# Tuning a nanobody against a COQ10 START domain protein

The target is a coenzyme Q-binding protein COQ10 START domain-containing protein from Pseudomonadota, possibly a single domain of it.

Target sequence: MLQVFERSQDFQADPESILTLINDFESYKTFLPGCLDSKKLSADSDPFVRGLLVFGFLSNTYEFESANQTDGYNVKIDQITGPFSIFSASWKLRSLESGATNVLFQASFQLPFFLKIFARQGVVDAMGEKFLNAFAGQLSK

Starting nanobody (VHH) sequence: QVQLVESGGGLVQAEGSLRLSCLVSGDLFDAFIMGWYRQAPGKQREFVARIILDVDIEYADSVRGRFTISKDNSKKTLYLQMGSLQPEDTAVYYCRLDFARAYWGQGTQVTVSS

The predicted pose of the binder on its target:
């Protein structure tokens, strides 16, 4: 079954700083919950920023390789390799007069059967909120 | 480093109650999955109860309605309230935390006499 997560949240950072963090795959392992490793796979000359993330839970590890397409204040994320049969996500940023940024994060995905423990919407929502709060927390440093 | 320290086990009569505690030291009390498992002599370790991301709770069928899992984030403690205990609940009970990898406590013995 297709899962959906969507949240709008104000981050206390300018949009350029947020875009930089979103594309800084090397730093993900330092702040994302459950992230064991992360690497940038693309060269600076590549048209996309590609990254590999390694997550661990339930005594297993899962690799997720994605590509980020940035267009202005919009980032589209596609799965290249990973556990999802379907995956699409995006960030949409909008500057606020306060100096903060409104961040809209949207994701839709289909979990494999062996991850069905996470398929309930309440769990999806909680995991998505932890993910966004980790980004917001990192930007406040 | 994460350490899990169970307490609250002991000898109790059938139909009695016990409350197990698992104190989590270190930085990972907010793990994705926290729960309890048990192992009776000569049997495989089996699932008892778990909390997933503080929002979803699952129980083994054999304990549903009799056991209650809960946690107190301020005390970094996971609990298992066990009621209507039967001799078949006799086992070593283990706390488990699942964040990037599994962490296990040392176990606490629960013995239910008839």
């Amino acid at each position: 079954m297709l899962q959906v997560f969507e949240r709008s949240q104000d981050f206390q950072a300018d949009p350029e700083s947020i875009l930089t963090l979103i594309n800084d795959f090397e730093s993900y392992k330092t702040f994302l919950p459950g992230c064991l490793d992360s690497k940038k796979l693309s060269a600076d000359s590549d048209p996309f920023v590609r990254g590999l993330l390694v997550f661990g839970f339930l005594s297993n590890t899962y690799e997720f390789e994605s590509a980020n397409q940035t267009d202005g204040y919009n980032v589209k994320i596609d799965q290249i390799t990973g556990p999802f049969s379907i995956f699409s996500a995006s960030w949409k940023l909008r500057s606020l007069e306060s100096g903060a940024t409104n961040v809209l994060f949207q994701a839709s995905f289909q979990l494999p059967f062996f991850l069905k423990i996470f398929a309930r919407q309440g769990v999806v929502d909680a995991m998505g909120e932890k993910f966004l709060n980790a980004f917001a927390g990192q930007l406040s440093k | 480093q994460v350490q899990l320290v169970e307490s609250g086990g002991g000898l109790v009569q059938a139909e009695g109650s016990l409350r197990l505690s698992c104190l989590v030291s270190g930085d990972l009390f907010d793990a994705f999955i926290m729960g309890w498992y048990r192992q009776a002599p000569g049997k495989q370790r089996e699932f008892v109860a778990r909390i997933i991301l503080d929002v979803d709770i699952e129980y083994a069928d054999s304990v549903r309605g009799r056991f209650t899992i809960s946690k107190d984030n301020s005390k970094k403690t996971l609990y298992l309230q066990m009621g209507s205990l039967q001799p078949e609940d006799t086992a070593v009970y283990y706390c488990r935390l699942d964040f990037a990898r599994a962490y296990w406590g040392q176990g606490t013995q629960v013995t239910v006499s008839s």

The site combines the target's loop and strand residues around Pro33 and Phe57–Ser59 with a largely helical stretch from Ile117 to Lys130. Numbering is sequential along each chain and follows no antibody scheme, and all mutations are in the binder. Every structure and binding effect described here is computed rather than measured.

## 1. p.Val55Tyr

The starting nanobody is the first working design, and its CDR2 Val55 rests against target Val123 and Ala126. With tyrosine here, the design ranks worse. No reliable binding pose emerges, perhaps because the ring is too large to sit so near the helix.

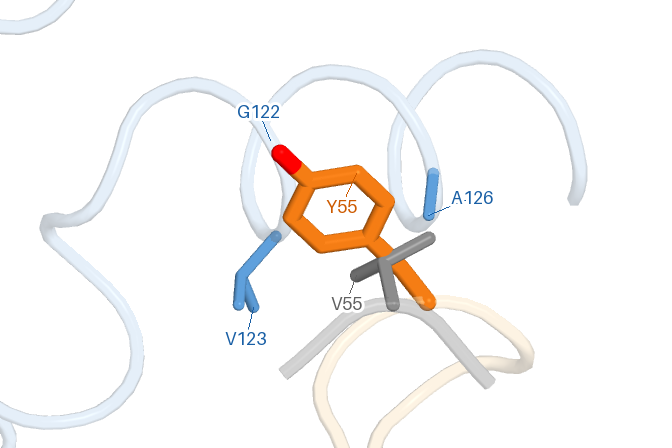
The p.Val55Tyr site, with the old side chain in gray, the new one in orange, and target Gly122, Val123 and Ala126 in blue. Each close-up shows one of several predicted models, with close polar atoms joined by dashes; the discussion ignores those that don't recur across predictions.

## 2. p.Arg96Ser

The binder's CDR3 Arg96 forms a hydrogen bond with target Ser59. Shortening it to serine leaves the ranking essentially unchanged, so the working design keeps arginine. The serine makes no consistent target contact, which suggests that this hydrogen bond contributes little.

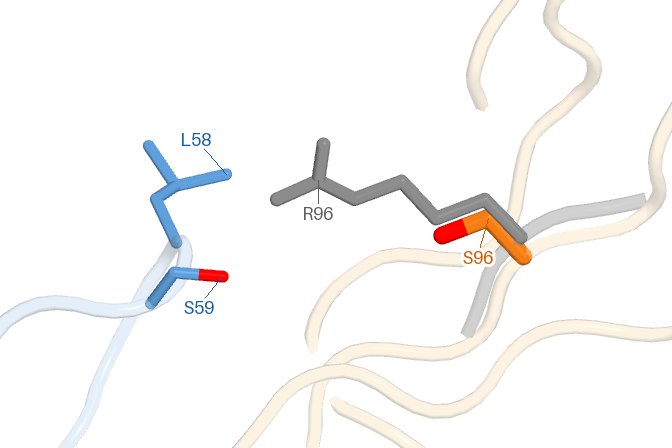
The p.Arg96Ser mutation beside target Leu58 and Ser59.

## 3. p.Phe99Pro

Binder Phe99, in CDR3, lies against target Pro33 and Gly34. Proline is predicted to destabilize the complex and is not kept. The binder's placement becomes uncertain. Proline removes both an aromatic ring and a backbone NH while restricting the loop, and any of these could matter.

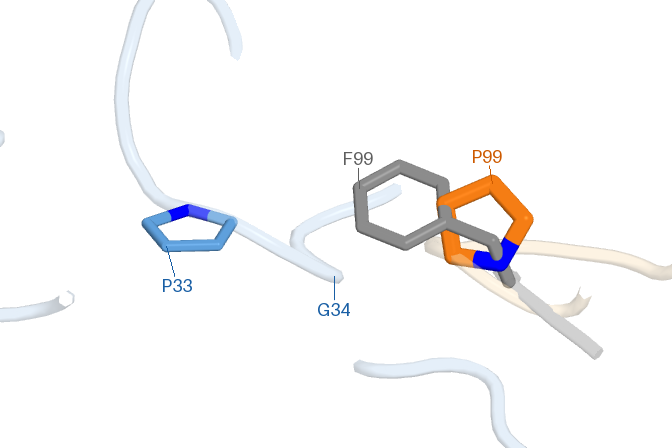
The p.Phe99Pro mutation with target Pro33 and Gly34.

## 4. p.Leu53Tyr

From CDR2, binder Leu53 touches Val123, Ala126, Met127 and Lys130 on a target helix. The tyrosine design underperforms in silico, so leucine stays. Its contacts cannot be assigned reliably, but a rigid ring with a polar tip may crowd this surface.

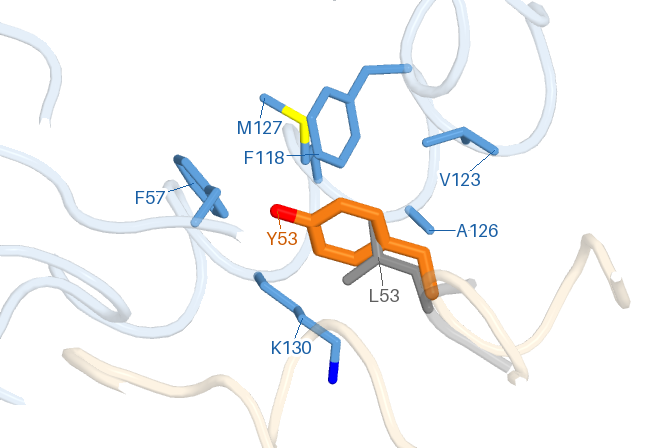
The p.Leu53Tyr mutation among target Phe57, Phe118, Val123, Ala126, Met127 and Lys130.

## 5. p.Val55Asp

Aspartate puts a charge where binder Val55 meets target Val123 and Ala126. This mutation is expected to reduce affinity and is dropped. There is no dependable pose to inspect, although stripping water from a carboxylate beside nonpolar residues is probably costly. Together with design 1, this points to a small, hydrophobic side chain here.

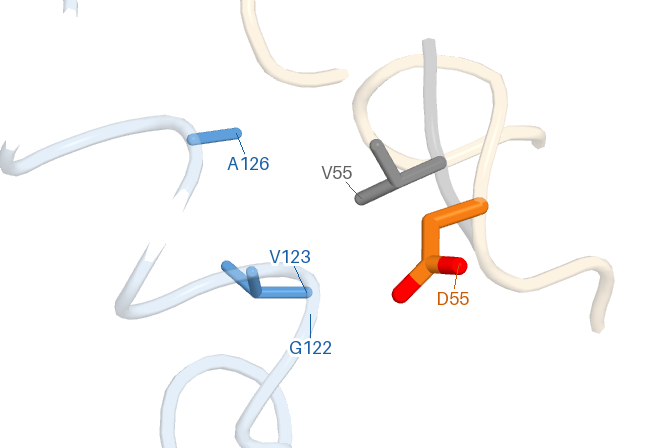
The p.Val55Asp mutation near target Gly122, Val123 and Ala126.

## 6. p.Asp30Gly

Binder Asp30, in CDR1, forms a salt bridge with target Lys130. With glycine, the modelled interface deteriorates, and aspartate is retained. The complex has no well-defined arrangement, possibly because glycine both removes the charge pair and loosens the loop.

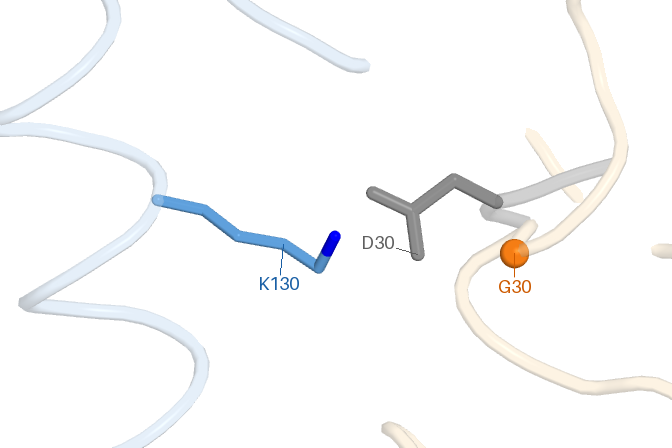
The p.Asp30Gly mutation and target Lys130.

## 7. p.Leu28Ala

The binder's Leu28, also in CDR1, has no persistent target contact. Alanine ranks about level with it and is not adopted. The new residue also stays clear of the target, so side-chain size seems to matter little over this range.

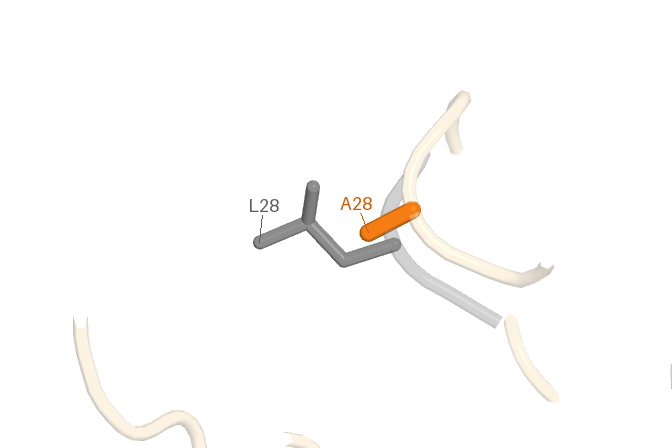
The p.Leu28Ala mutation, with no target residue near enough to draw.

## 8. p.Ile57Tyr

Binder Ile57, in CDR2, makes no lasting contact with the target either. The tyrosine design outperforms the working design in silico and takes its place. The tyrosine gains no regular partner, but binder Phe99 now reaches target Gly56. An indirect shift in how the binder sits is possible, though the contacts do not establish a cause.

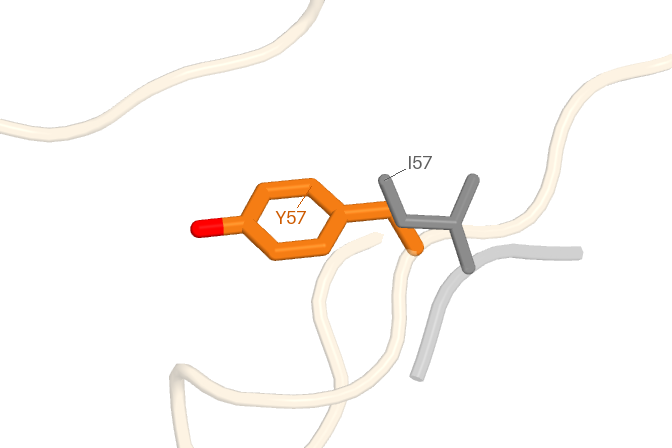
The p.Ile57Tyr mutation, with no target residue within drawing range.

## 9. p.Ile33Leu

In the working design, CDR1 Ile33 nestles against target Leu58 and Phe118. Its isomer leucine ranks far worse and is discarded. No trustworthy pose is found. Because size and hydrophobicity hardly change, shape is the likely cause: isoleucine branches next to the backbone, and leucine one carbon farther out.

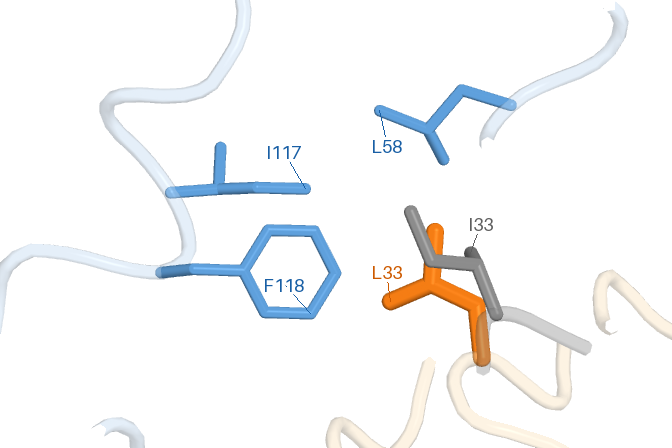
The p.Ile33Leu mutation beside target Leu58, Ile117 and Phe118.

## 10. p.Phe32Tyr + p.Leu53Phe + p.Asp98Leu + p.Phe99Gly

These mutations span all three CDRs. Binder Phe32 touches target Pro33, Phe57 and Met127, while binder Leu53 meets target Phe118, Met127 and Lys130. The binder's Asp98 leans on target Leu58 and hydrogen-bonds to target Ser59. Its neighbour Phe99 contacts target Gly34, Leu36 and Gly56, and pairs backbone to backbone with target Phe57, Ser59 and Asn60.

The combination is predicted to destabilize the complex severely, and none of it is kept. The binder can no longer be placed with confidence. Added bulk, a lost hydrogen bond and a more flexible CDR3 could all contribute, but their effects cannot be separated.

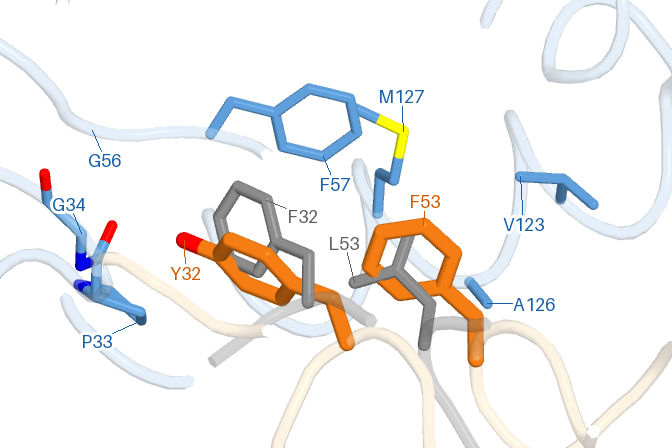
The p.Leu53Phe + p.Phe32Tyr mutations with target Pro33, Gly34, Gly56, Phe57, Val123, Ala126 and Met127.

## 11. p.Phe99Tyr

This mutation adds a hydroxyl to binder Phe99, which lies by target Gly34, Leu36 and Gly56 and shares backbone hydrogen bonds with target Phe57, Ser59 and Asn60. The design underperforms in silico, so phenylalanine remains.

The tyrosine touches only target Pro33, and binder Ala102 loses its backbone hydrogen bond to target Ser59. In this sequence context, the hydroxyl appears to displace CDR3 from its backbone pairing.

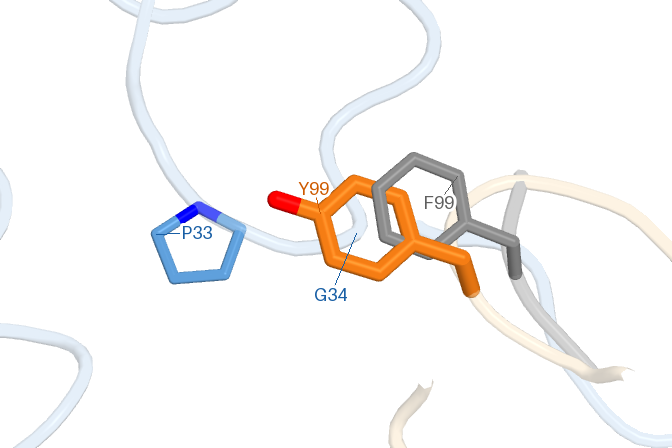
The p.Phe99Tyr mutation near target Pro33 and Gly34, with the old binder superimposed on the new pose.

## 12. p.Leu53Val

Binder Leu53 currently contacts target Phe118, Met127 and Lys130. Valine is expected to enhance affinity and joins p.Ile57Tyr in the working design. It keeps those partners and adds target Val123 and Ala126. A compact side chain may let CDR2 settle closer to the helix, which would also fit the poorer result with tyrosine.

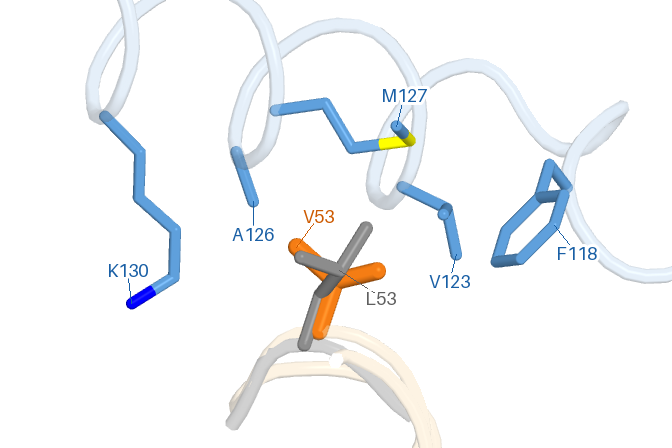
The p.Leu53Val mutation among target Phe118, Val123, Ala126, Met127 and Lys130.

## 13. p.Ile52Met

Next door in CDR2, binder Ile52 sits against target Ile117, Phe118 and Val123. The modelled interface deteriorates sharply with methionine, so isoleucine stays. No credible pose results. Methionine is also hydrophobic, but its longer, flexible chain probably fits this patch less well than a branched one.

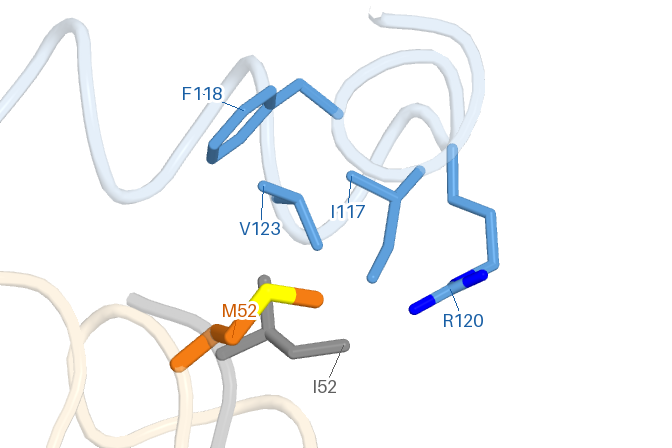
The p.Ile52Met mutation with target Ile117, Phe118, Arg120 and Val123.

## 14. p.Asp56Pro + p.Arg96Asn + p.Phe99Tyr + p.Ala100Ser

In CDR2, binder Asp56 touches target Val123 and forms a salt bridge with target Arg120. In CDR3, binder Arg96 hydrogen-bonds to target Ser59. Binder Phe99 contacts target Gly34 and Leu36 and pairs with the backbone of target Phe57, Ser59 and Asn60, while binder Ala100 also bonds backbone to backbone with that asparagine.

This design ranks far better and becomes the working design.

Binder Pro56 only grazes target Arg120, and binder Asn96 has no consistent partner. The binder's Tyr99 and Ser100 preserve the backbone bonds, with the tyrosine resting on target Leu36 and Gly56. Elsewhere, binder Phe32 gains target Gly34 and Phe55, and binder Tyr57 hydrogen-bonds to the backbone of target Ile117. Binder Val53 loses contact with target Phe118 and Val123, as does binder Val55 with target Ala126.

The loops seem to settle differently, and no single mutation can take the credit. Since p.Phe99Tyr ranks worse alone in design 11, either its effect depends on the surrounding sequence or the other mutations outweigh its cost.

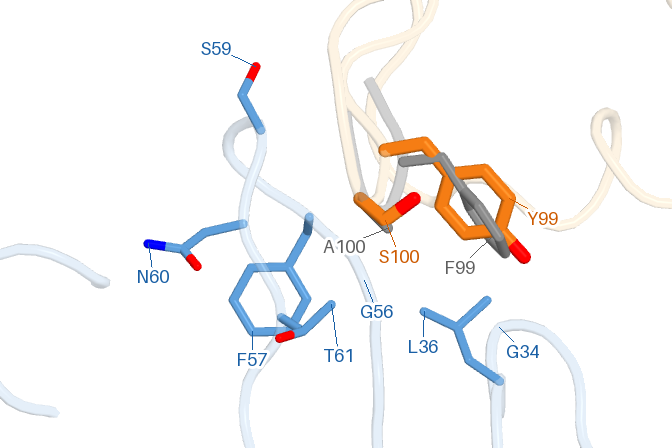
The p.Phe99Tyr + p.Ala100Ser mutations with target Gly34, Leu36, Gly56, Phe57, Ser59, Asn60 and Thr61.

## 15. p.Phe32Lys

The binder's CDR1 Phe32 is now surrounded by target Pro33, Gly34, Phe55, Phe57, Phe118, Met127 and Phe131. Lysine is expected to reduce affinity greatly and is not carried forward. It yields no reliable pose, most likely because it removes aromatic packing and brings a charge into a hydrophobic pocket.

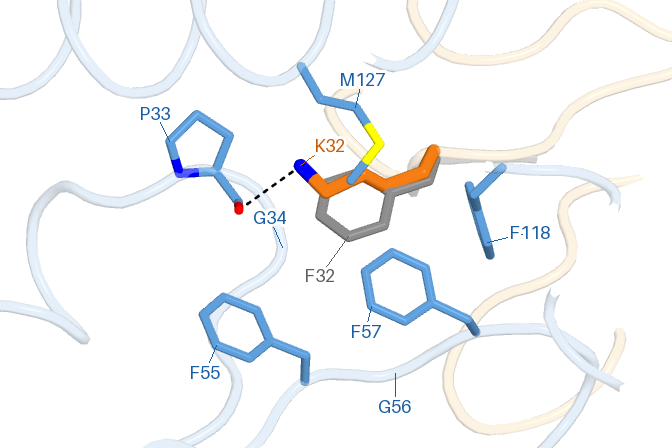
The p.Phe32Lys mutation among target Pro33, Gly34, Phe55, Gly56, Phe57, Phe118 and Met127.

## The final design and what the target favors

Design 14 is the best overall and ranks far better than the starting nanobody. It carries p.Leu53Val + p.Asp56Pro + p.Ile57Tyr + p.Arg96Asn + p.Phe99Tyr + p.Ala100Ser, and its interface is predicted with confidence.

Final sequence: QVQLVESGGGLVQAEGSLRLSCLVSGDLFDAFIMGWYRQAPGKQREFVARIIVDVPYEYADSVRGRFTISKDNSKKTLYLQMGSLQPEDTAVYYCNLDYSRAYWGQGTQVTVSS

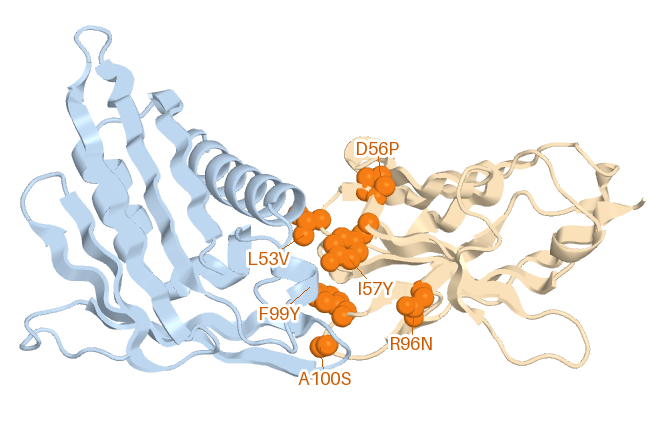
The final complex, with the target in pale blue, the binder in pale orange, and side chains that differ from the start as orange spheres.

The predictions favor a closely fitted hydrophobic centre. On the binder, that means phenylalanine at 32 for the aromatic pocket, isoleucines at 33 and 52 against target Ile117 and Phe118, and compact valines at 53 and 55 along the helix.

Around this centre, they favor backbone pairing between binder residues 98–100 and target Phe57–Asn60. Binder position 99 suits an aromatic ring, with tyrosine accommodated only alongside other mutations. Tyrosine is also favored at binder position 57, where it ultimately reaches the backbone of target Ile117. Binder Asp30 appears worth keeping, although in the final model it touches target Pro33, while binder Asp54 supplies the salt bridge to target Lys130. The binder's Arg96 appears dispensable, as does its Asp56 salt bridge in the final combination.

The predictions argue against lysine at binder position 32, aspartate at 55, large rings at 53 or 55, glycine at 30 and proline at 99. At binder positions 33 and 52, they disfavor even the conservative hydrophobic replacements tried, so shape appears to matter there as much as hydrophobicity.